# Substitutions in a minibinder against a bacterial WYL domain-containing protein

Target, a WYL domain-containing protein: MMNIMKWTKTMYRLFAFMILQDVFSSCDSWNPFEAQIIEDQINKYKTCLSSHQLNLIKFRVRKAKNNYKINLLENFQSQYWREIDRGEEMYPSIDYDQQIYDTWTKGVRLRKSVKMQYESITAGITTRIVDPYRTKAPYGIGYCHTNHEERKFRFDRIIEISLTNNSFVKPIKPKQNLWKTEIF

Starting binder: MLTEEEKIKRKRERIIINQLKKLKKEGLFGEDPNDENKKELYEEFIEVMDEAQENDLDAEDFVDLFIKVFGS

Predicted structure:
Amino acid sequence: MMNIMKWTKTMYRLFAFMILQDVFSSCDSWNPFEAQIIEDQINKYKTCLSSHQLNLIKFRVRKAKNNYKINLLENFQSQYWREIDRGEEMYPSIDYDQQIYDTWTKGVRLRKSVKMQYESITAGITTRIVDPYRTKAPYGIGYCHTNHEERKFRFDRIIEISLTNNSFVKPIKPKQNLWKTEIF
Amino acid sequence: MLTEEEKIKRKRERIIINQLKKLKKEGLFGEDPNDENKKELYEEFIEVMDEAQENDLDAEDFVDLFIKVFGS
């Protein structure tokens, strides 16, 4: 539903203006008249959308900002030859909905499976049943019942998540999975 | 070698880039704090957005083009 429907002009404009506001709000020279114009457009367009449409745009804006941050981090690492240090993987600071984090972490604590809509690069939007093992923000690590393996899930790619009534037993020696299929 | 679809998309992107470059030259997102023409430039900017959407460039494509023209 979410990525299948064509966006209205209002949704398109709102997305673009919200990204522009974020990108230029950190600029020291940002003109206060332009900042006000952008804010006025954002507020105008928000009043024309349903809460479902607004939540979709907020989700897409957050995802686009996180992808931008990841691309910058990768360029920085390439420029400074960080491949020599094979210690801890560097996790980017990305923005995600706190409710997604809270529900995932609750699943870890209670050992309850979660049902989620997840947007993967290769498969698009899919529904997954996952046993959440660990929280390593911005990622959740768990067993995916669709792929039958342990995987990392980016919190900013989780569209919706809910606890199920199904309990699971966490393995005693969790296998570390270095495959990055869902991230790249 | 580019597919026909990729050639069409790149042509559409070039058209939008040129329109954005024109707006940048005219002062959109410039440092002049009191340019009364800025309201008119934003109306033109919205028209460029609408044209991009009408030509099958999604909003992420448009923002990437914008950042390319106005970034750095």

All structures and binding outcomes here are computed predictions, not experimental measurements.

## L28→V, G30→S and M49→L

The starting binder is the initial working design. Its loop residue L28 grazes target E34, the G30 backbone hydrogen-bonds to E34, and M49 in helix 2 lies against target Y12, R13, A16 and F17. With these substitutions, predicted affinity falls sharply. No reliable complex emerges, so the cause cannot be located, and all are discarded.

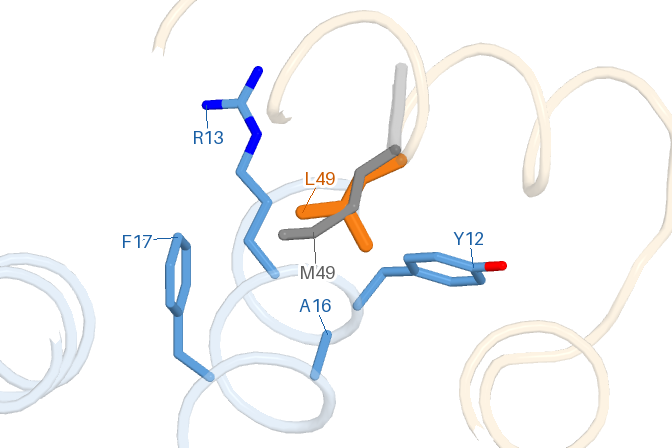
M49→L near target Y12, R13, A16 and F17, with the old side chain gray, the new one orange and target residues blue. Each close-up shows one of several predicted models, with close polar atoms joined by dashes; the description keeps to bonds found in a majority of the models.

## G27→A, F29→Y and F62→M

In the binder loop, G27 skims target E34, while F29 contacts target E34 and I38 and makes a backbone hydrogen bond to E34. F62 in helix 3 rests on target Y12 and A16. Relative to the working design, modelled affinity decreases greatly. The placement is too uncertain to implicate any one substitution, and none is kept.

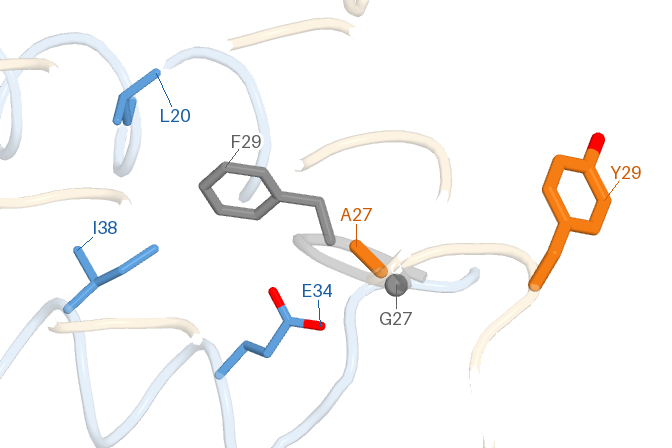
F29→Y and G27→A overlaid on the earlier pose, with target L20, E34 and I38.

## E31→L, P33→A and K38→N

Binder loop residue E31 brushes target N31, P33 has no stable contact, and K38 in helix 2 forms a salt bridge with target E34. The combination is predicted to be detrimental to binding and is dropped. Binder L31 meets target S29, but A33 and N38 barely reach the target. Losing the charge pair is a plausible, though not isolated, cause.

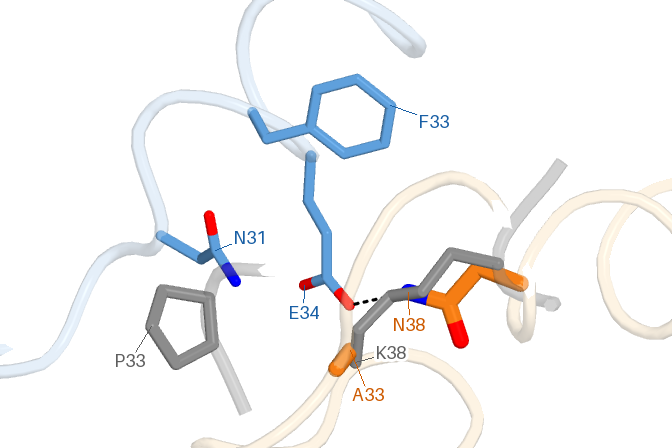
K38→N and P33→A with target N31, F33 and E34.

## F62→K

Binder F62 sets its ring against target Y12 and A16. With lysine here, expected affinity drops steeply, and F62 stays. No dependable pose is found. A charged side chain probably suits this largely nonpolar patch poorly, and may also disturb the binder's own packing.

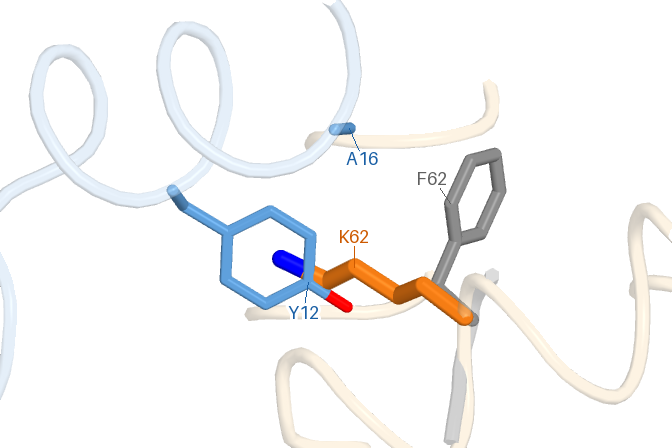
F62→K overlaid on the earlier pose, with target Y12 and A16.

## E54→R, E60→A and F62→M

Binder E54 in helix 2 pairs with target K9. In helix 3, E60 pairs with target R60 and touches F15, while F62 covers target Y12 and A16. Predicted affinity decreases markedly, and the design is set aside. It has no credible pose. Charge reversal beside K9, removal of the acid facing R60 and loss of the ring could each contribute.

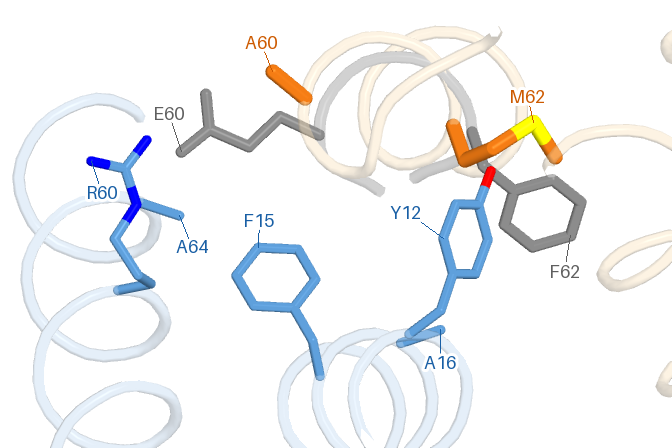
F62→M and E60→A overlaid on the earlier pose, with target Y12, F15, A16 and R60.

## L28→K

Binder loop residue L28 makes only glancing contact with target E34. Lysine is predicted to impair binding and is not adopted. K28 finds no lasting partner despite the nearby acid, the binder moves, and its Y42 no longer lies against target E34. The leucine may help shape the loop.

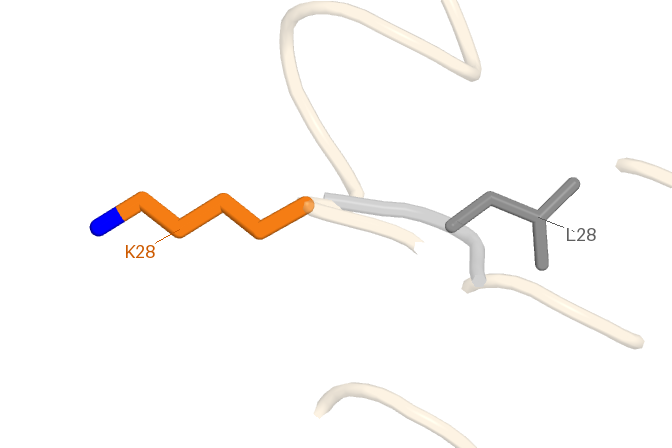
L28→K with the old binder overlaid on the new pose and no target residue close enough to draw.

## F29→I

Binder F29 contacts target E34 and I38, with a backbone hydrogen bond to E34. With isoleucine, predicted affinity stays about level, and the working design keeps F29. I29 trades those contacts for target F24, while binder Q53 gains contact with target K9. Alternative nonpolar packing apparently compensates.

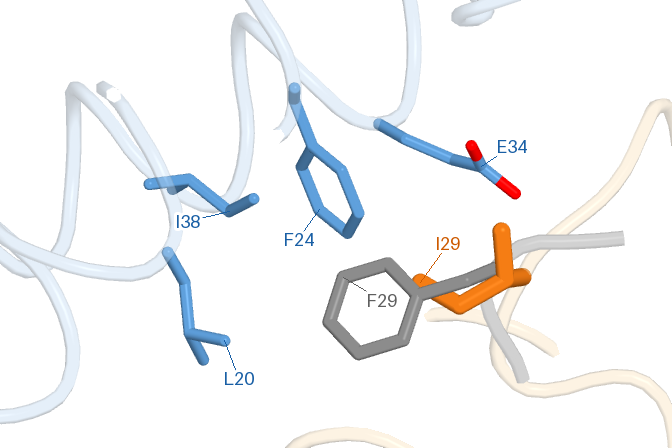
F29→I with target L20, F24, E34 and I38.

## P33→W

Binder P33 lies in the loop without a persistent target contact. Modelled affinity decreases following the substitution, so proline remains. W33 finds no partner either, and binder K38 loses its packing against target E34. Proline's rigidity may help position the neighbouring residues.

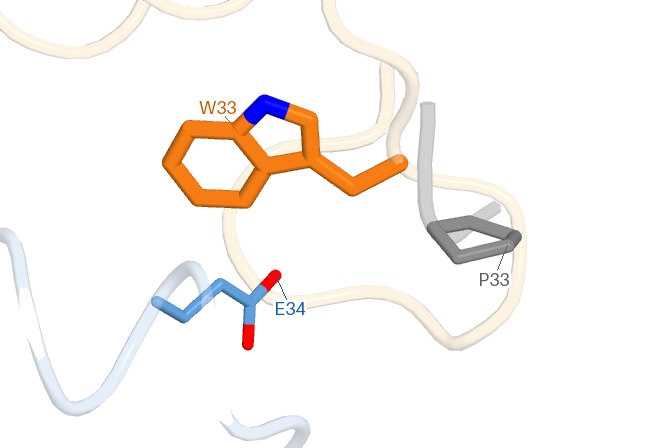
P33→W with target E34, the old binder overlaid on the new pose.

## A59→G

Binder A59, at the start of helix 3, nestles against target W7, Y12 and F15. Glycine is predicted to be unfavorable for binding and is rejected. G59 hardly reaches these rings, suggesting that even a methyl group usefully fills the space. Glycine may also loosen the helix.

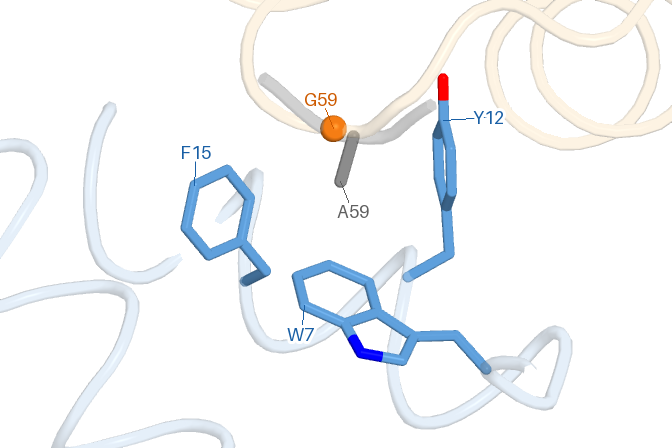
A59→G with target W7, Y12 and F15.

## Y42→I

Binder Y42 in helix 2 contacts target F17, E34, I37 and I38 and hydrogen-bonds to E34. With isoleucine, predicted affinity rises, and this becomes the working design. I42 touches only target E34 and I37, the pose adjusts, and binder M49 leaves target A16. These losses do not explain the gain, although a smaller side chain may let the helix settle more comfortably.

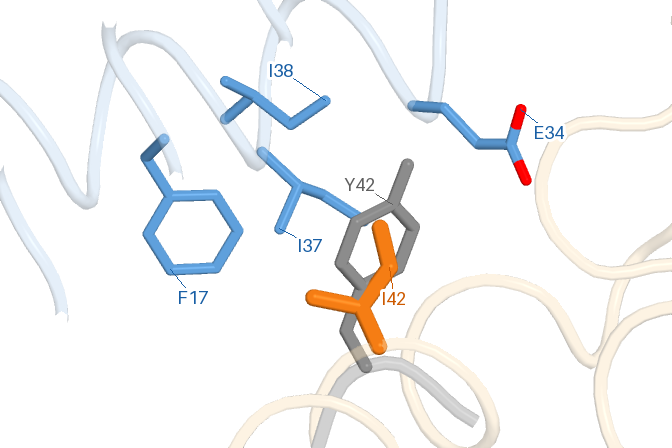
Y42→I with target F17, E34, I37 and I38.

## L57→E

Binder L57, in the loop between helices 2 and 3, hydrogen-bonds through its backbone to target Y12. Against the new working design, computed affinity decreases sharply, and leucine is retained. No trustworthy complex forms. Glutamate has the same backbone groups, so the leucine side chain may be holding the turn in shape.

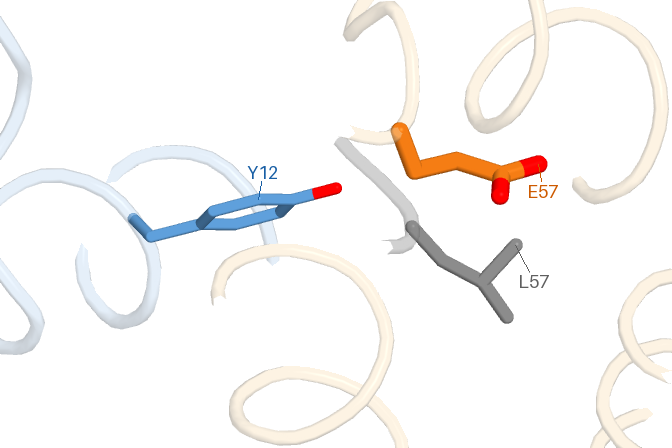
L57→E with target Y12.

## F66→W

Binder F66 in helix 3 leans on target L20 and F24. Tryptophan is predicted to be roughly neutral for binding and is not carried forward. W66 also reaches target V23, and in an altered pose binder M49 regains target A16. The patch seems to accept a larger ring without rewarding it.

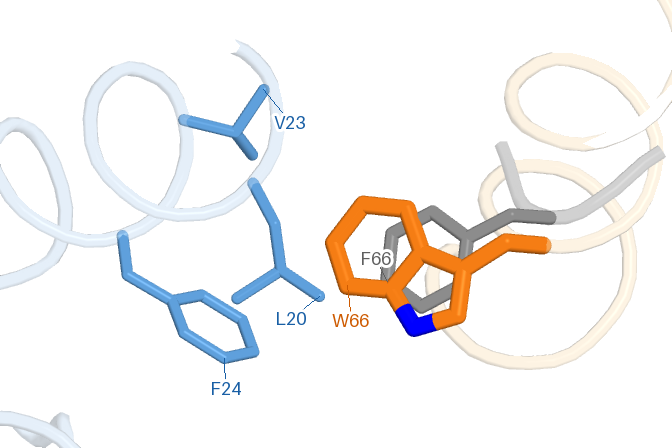
F66→W with target L20, V23 and F24.

## M49→F, D50→E and D64→E

In helix 2, binder M49 contacts target Y12, R13 and F17, while D50 touches target K9 and forms a salt bridge with R13. D64 in helix 3 has no regular partner. With these substitutions, predicted affinity falls far, and all are dropped. The pose is unreliable. Larger side chains may crowd target R13, but their effects are not separated.

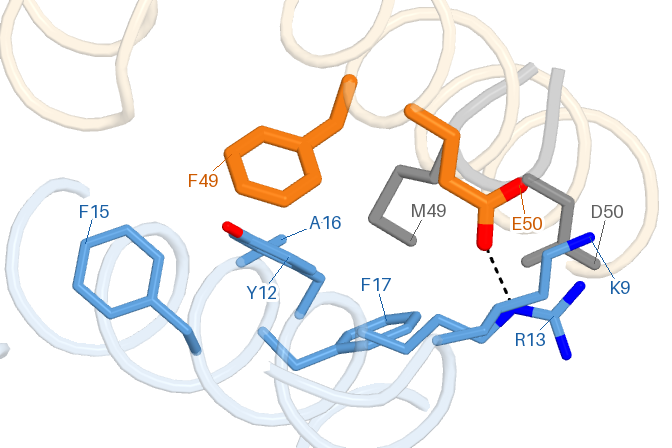
M49→F and D50→E with target K9, Y12, R13, F15, A16 and F17.

## D50→A

Binder D50 sits against target K9 and pairs with R13. Expected affinity decreases greatly following its replacement, so aspartate stays. A50 has no stable contact, and the binder repositions, with its F29 gaining contacts to target W30 and E34. The acid probably anchors helix 2 to this positively charged patch.

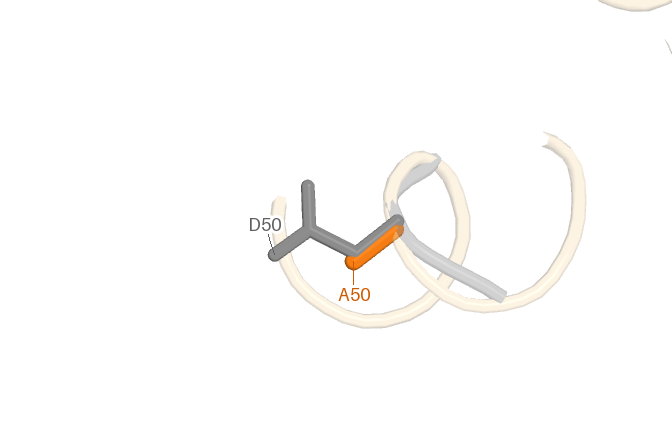
D50→A with the old binder overlaid on the new pose and no target residue close enough to draw.

## E31→T, F45→I and A59→V

Binder E31 grazes target S29, F45 in helix 2 lies on target F17 and L20, and A59 meets target W7, Y12 and F15. The set is predicted to be strongly detrimental to binding and is discarded. No convincing pose results. Loss of the F45 ring and crowding by the branched valine are both possible causes.

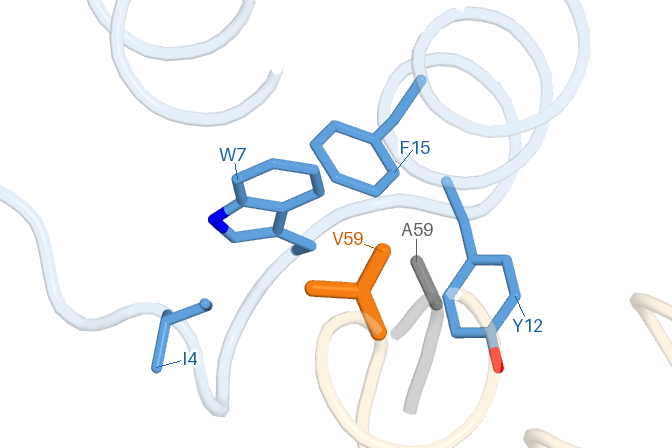
A59→V with target I4, W7, Y12 and F15.

## K38→M, I46→V and Q53→N

Along helix 2, binder K38 touches target F33 and pairs with E34, and I46 contacts target R13 and F17. Binder Q53 rests on target Y12 and hydrogen-bonds to the W7 backbone. With these substitutions, modelled affinity falls substantially, and none is kept.

Binder M38 moves to target I37, V46 keeps its partners, and N53 retains only Y12. As the pose changes, binder I42 exchanges target E34 for Q41, M49 gains target A16, and D32 loses a backbone hydrogen bond to target N31. Losing polar anchors at both ends of the helix may explain the decline.

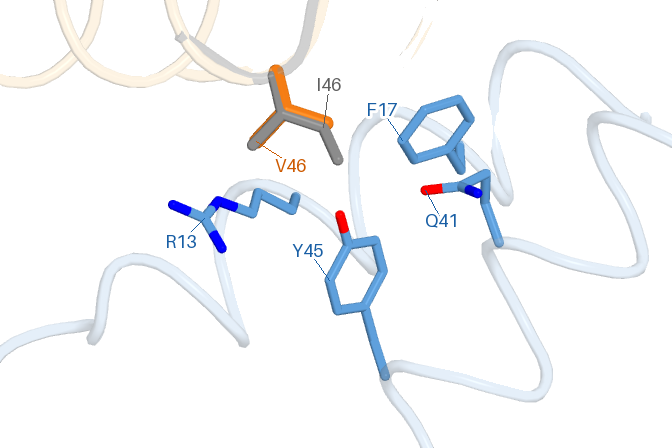
I46→V with target R13, F17, Q41 and Y45, the old binder overlaid on the new pose.

## Q53→H, A59→P and G71→F

Binder Q53 contacts target Y12 and the W7 backbone, A59 sits against target W7, Y12 and F15, and G71 at the end of helix 3 has no steady partner. Predicted affinity increases, and all three substitutions enter the working design.

Binder H53 keeps the hydrogen bond and Y12 contact while adding target T8 and K9. P59 retains the aromatic contacts, and F71 reaches target V23, F24 and C27. The pose shifts, bringing binder E54 against target K9 and breaking the backbone hydrogen bond from binder D58 to target Y12. Broader packing and a proline suited to a helix start could both help, but no substitution can be credited individually.

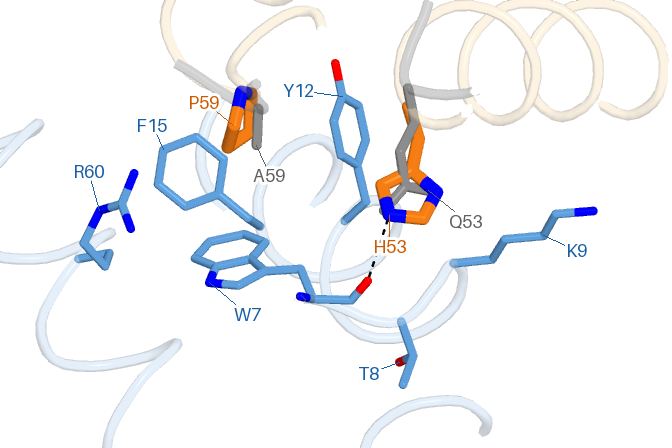
Q53→H and A59→P with target W7, T8, K9, Y12, F15 and R60.

## F29→Y, P59→L and I67→Q

Binder F29 contacts target F24, E34 and I38, with a backbone hydrogen bond to E34. P59 meets target W7, Y12 and F15, and I67 in helix 3 skims target V23 and Y68. The combination is predicted to be highly detrimental to binding and is not retained. No reliable pose emerges. The added hydroxyl or the bulkier leucine may fit poorly, but neither is tested alone.

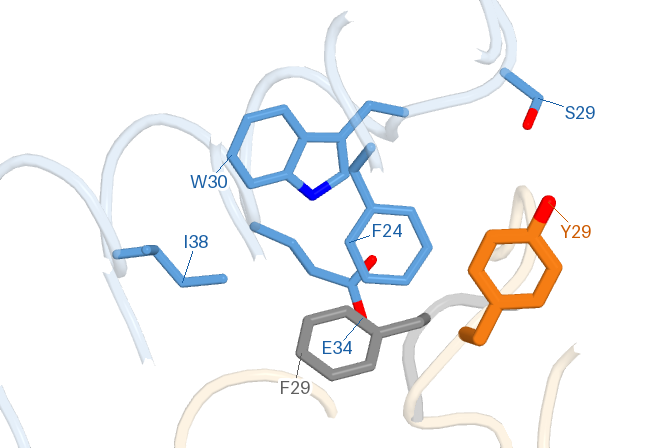
F29→Y overlaid on the earlier pose, with target F24, S29, W30, E34 and I38.

## Final design and interface preferences

The best design carries Y42→I, Q53→H, A59→P and G71→F. It is predicted to bind far better than the starting binder, with a confidently modelled interface.

Final binder: MLTEEEKIKRKRERIIINQLKKLKKEGLFGEDPNDENKKELIEEFIEVMDEAHENDLDPEDFVDLFIKVFFS

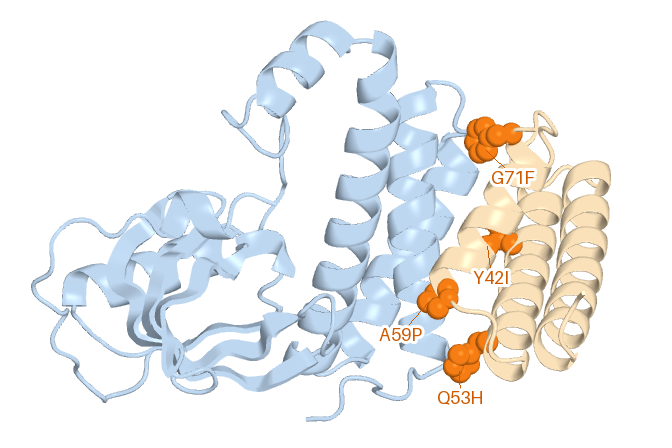
The final complex, with the target pale blue, the binder pale orange and side chains differing from the start as orange spheres.

The predictions favor a nonpolar binder face along the target helix running from Y12 to C27. Binder F45, I46 and M49 cover target F17, F62 and V63 cover A16, and F66 and F71 cover F24. A compact residue suits binder position 59, against target W7, Y12 and F15: alanine and proline are accommodated, glycine is less favorable, and valine and leucine appear only in poorly performing combinations. Binder position 42 favors isoleucine over tyrosine, while isoleucine at 29 and tryptophan at 66 are tolerated without gain.

Around this face, the predictions favor complementary charges. Binder D50 opposite target R13 has the clearest support. Binder E54, E60 and K38 pair with target K9, R60 and E34, respectively, though they are altered only in combinations. At binder position 53, glutamine and histidine both reach the target W7 backbone.

The predictions argue against removing the acid at binder position 50, introducing charge in place of binder F62, L57 or L28, and replacing binder P33 on the assumption that a residue without target contacts is dispensable.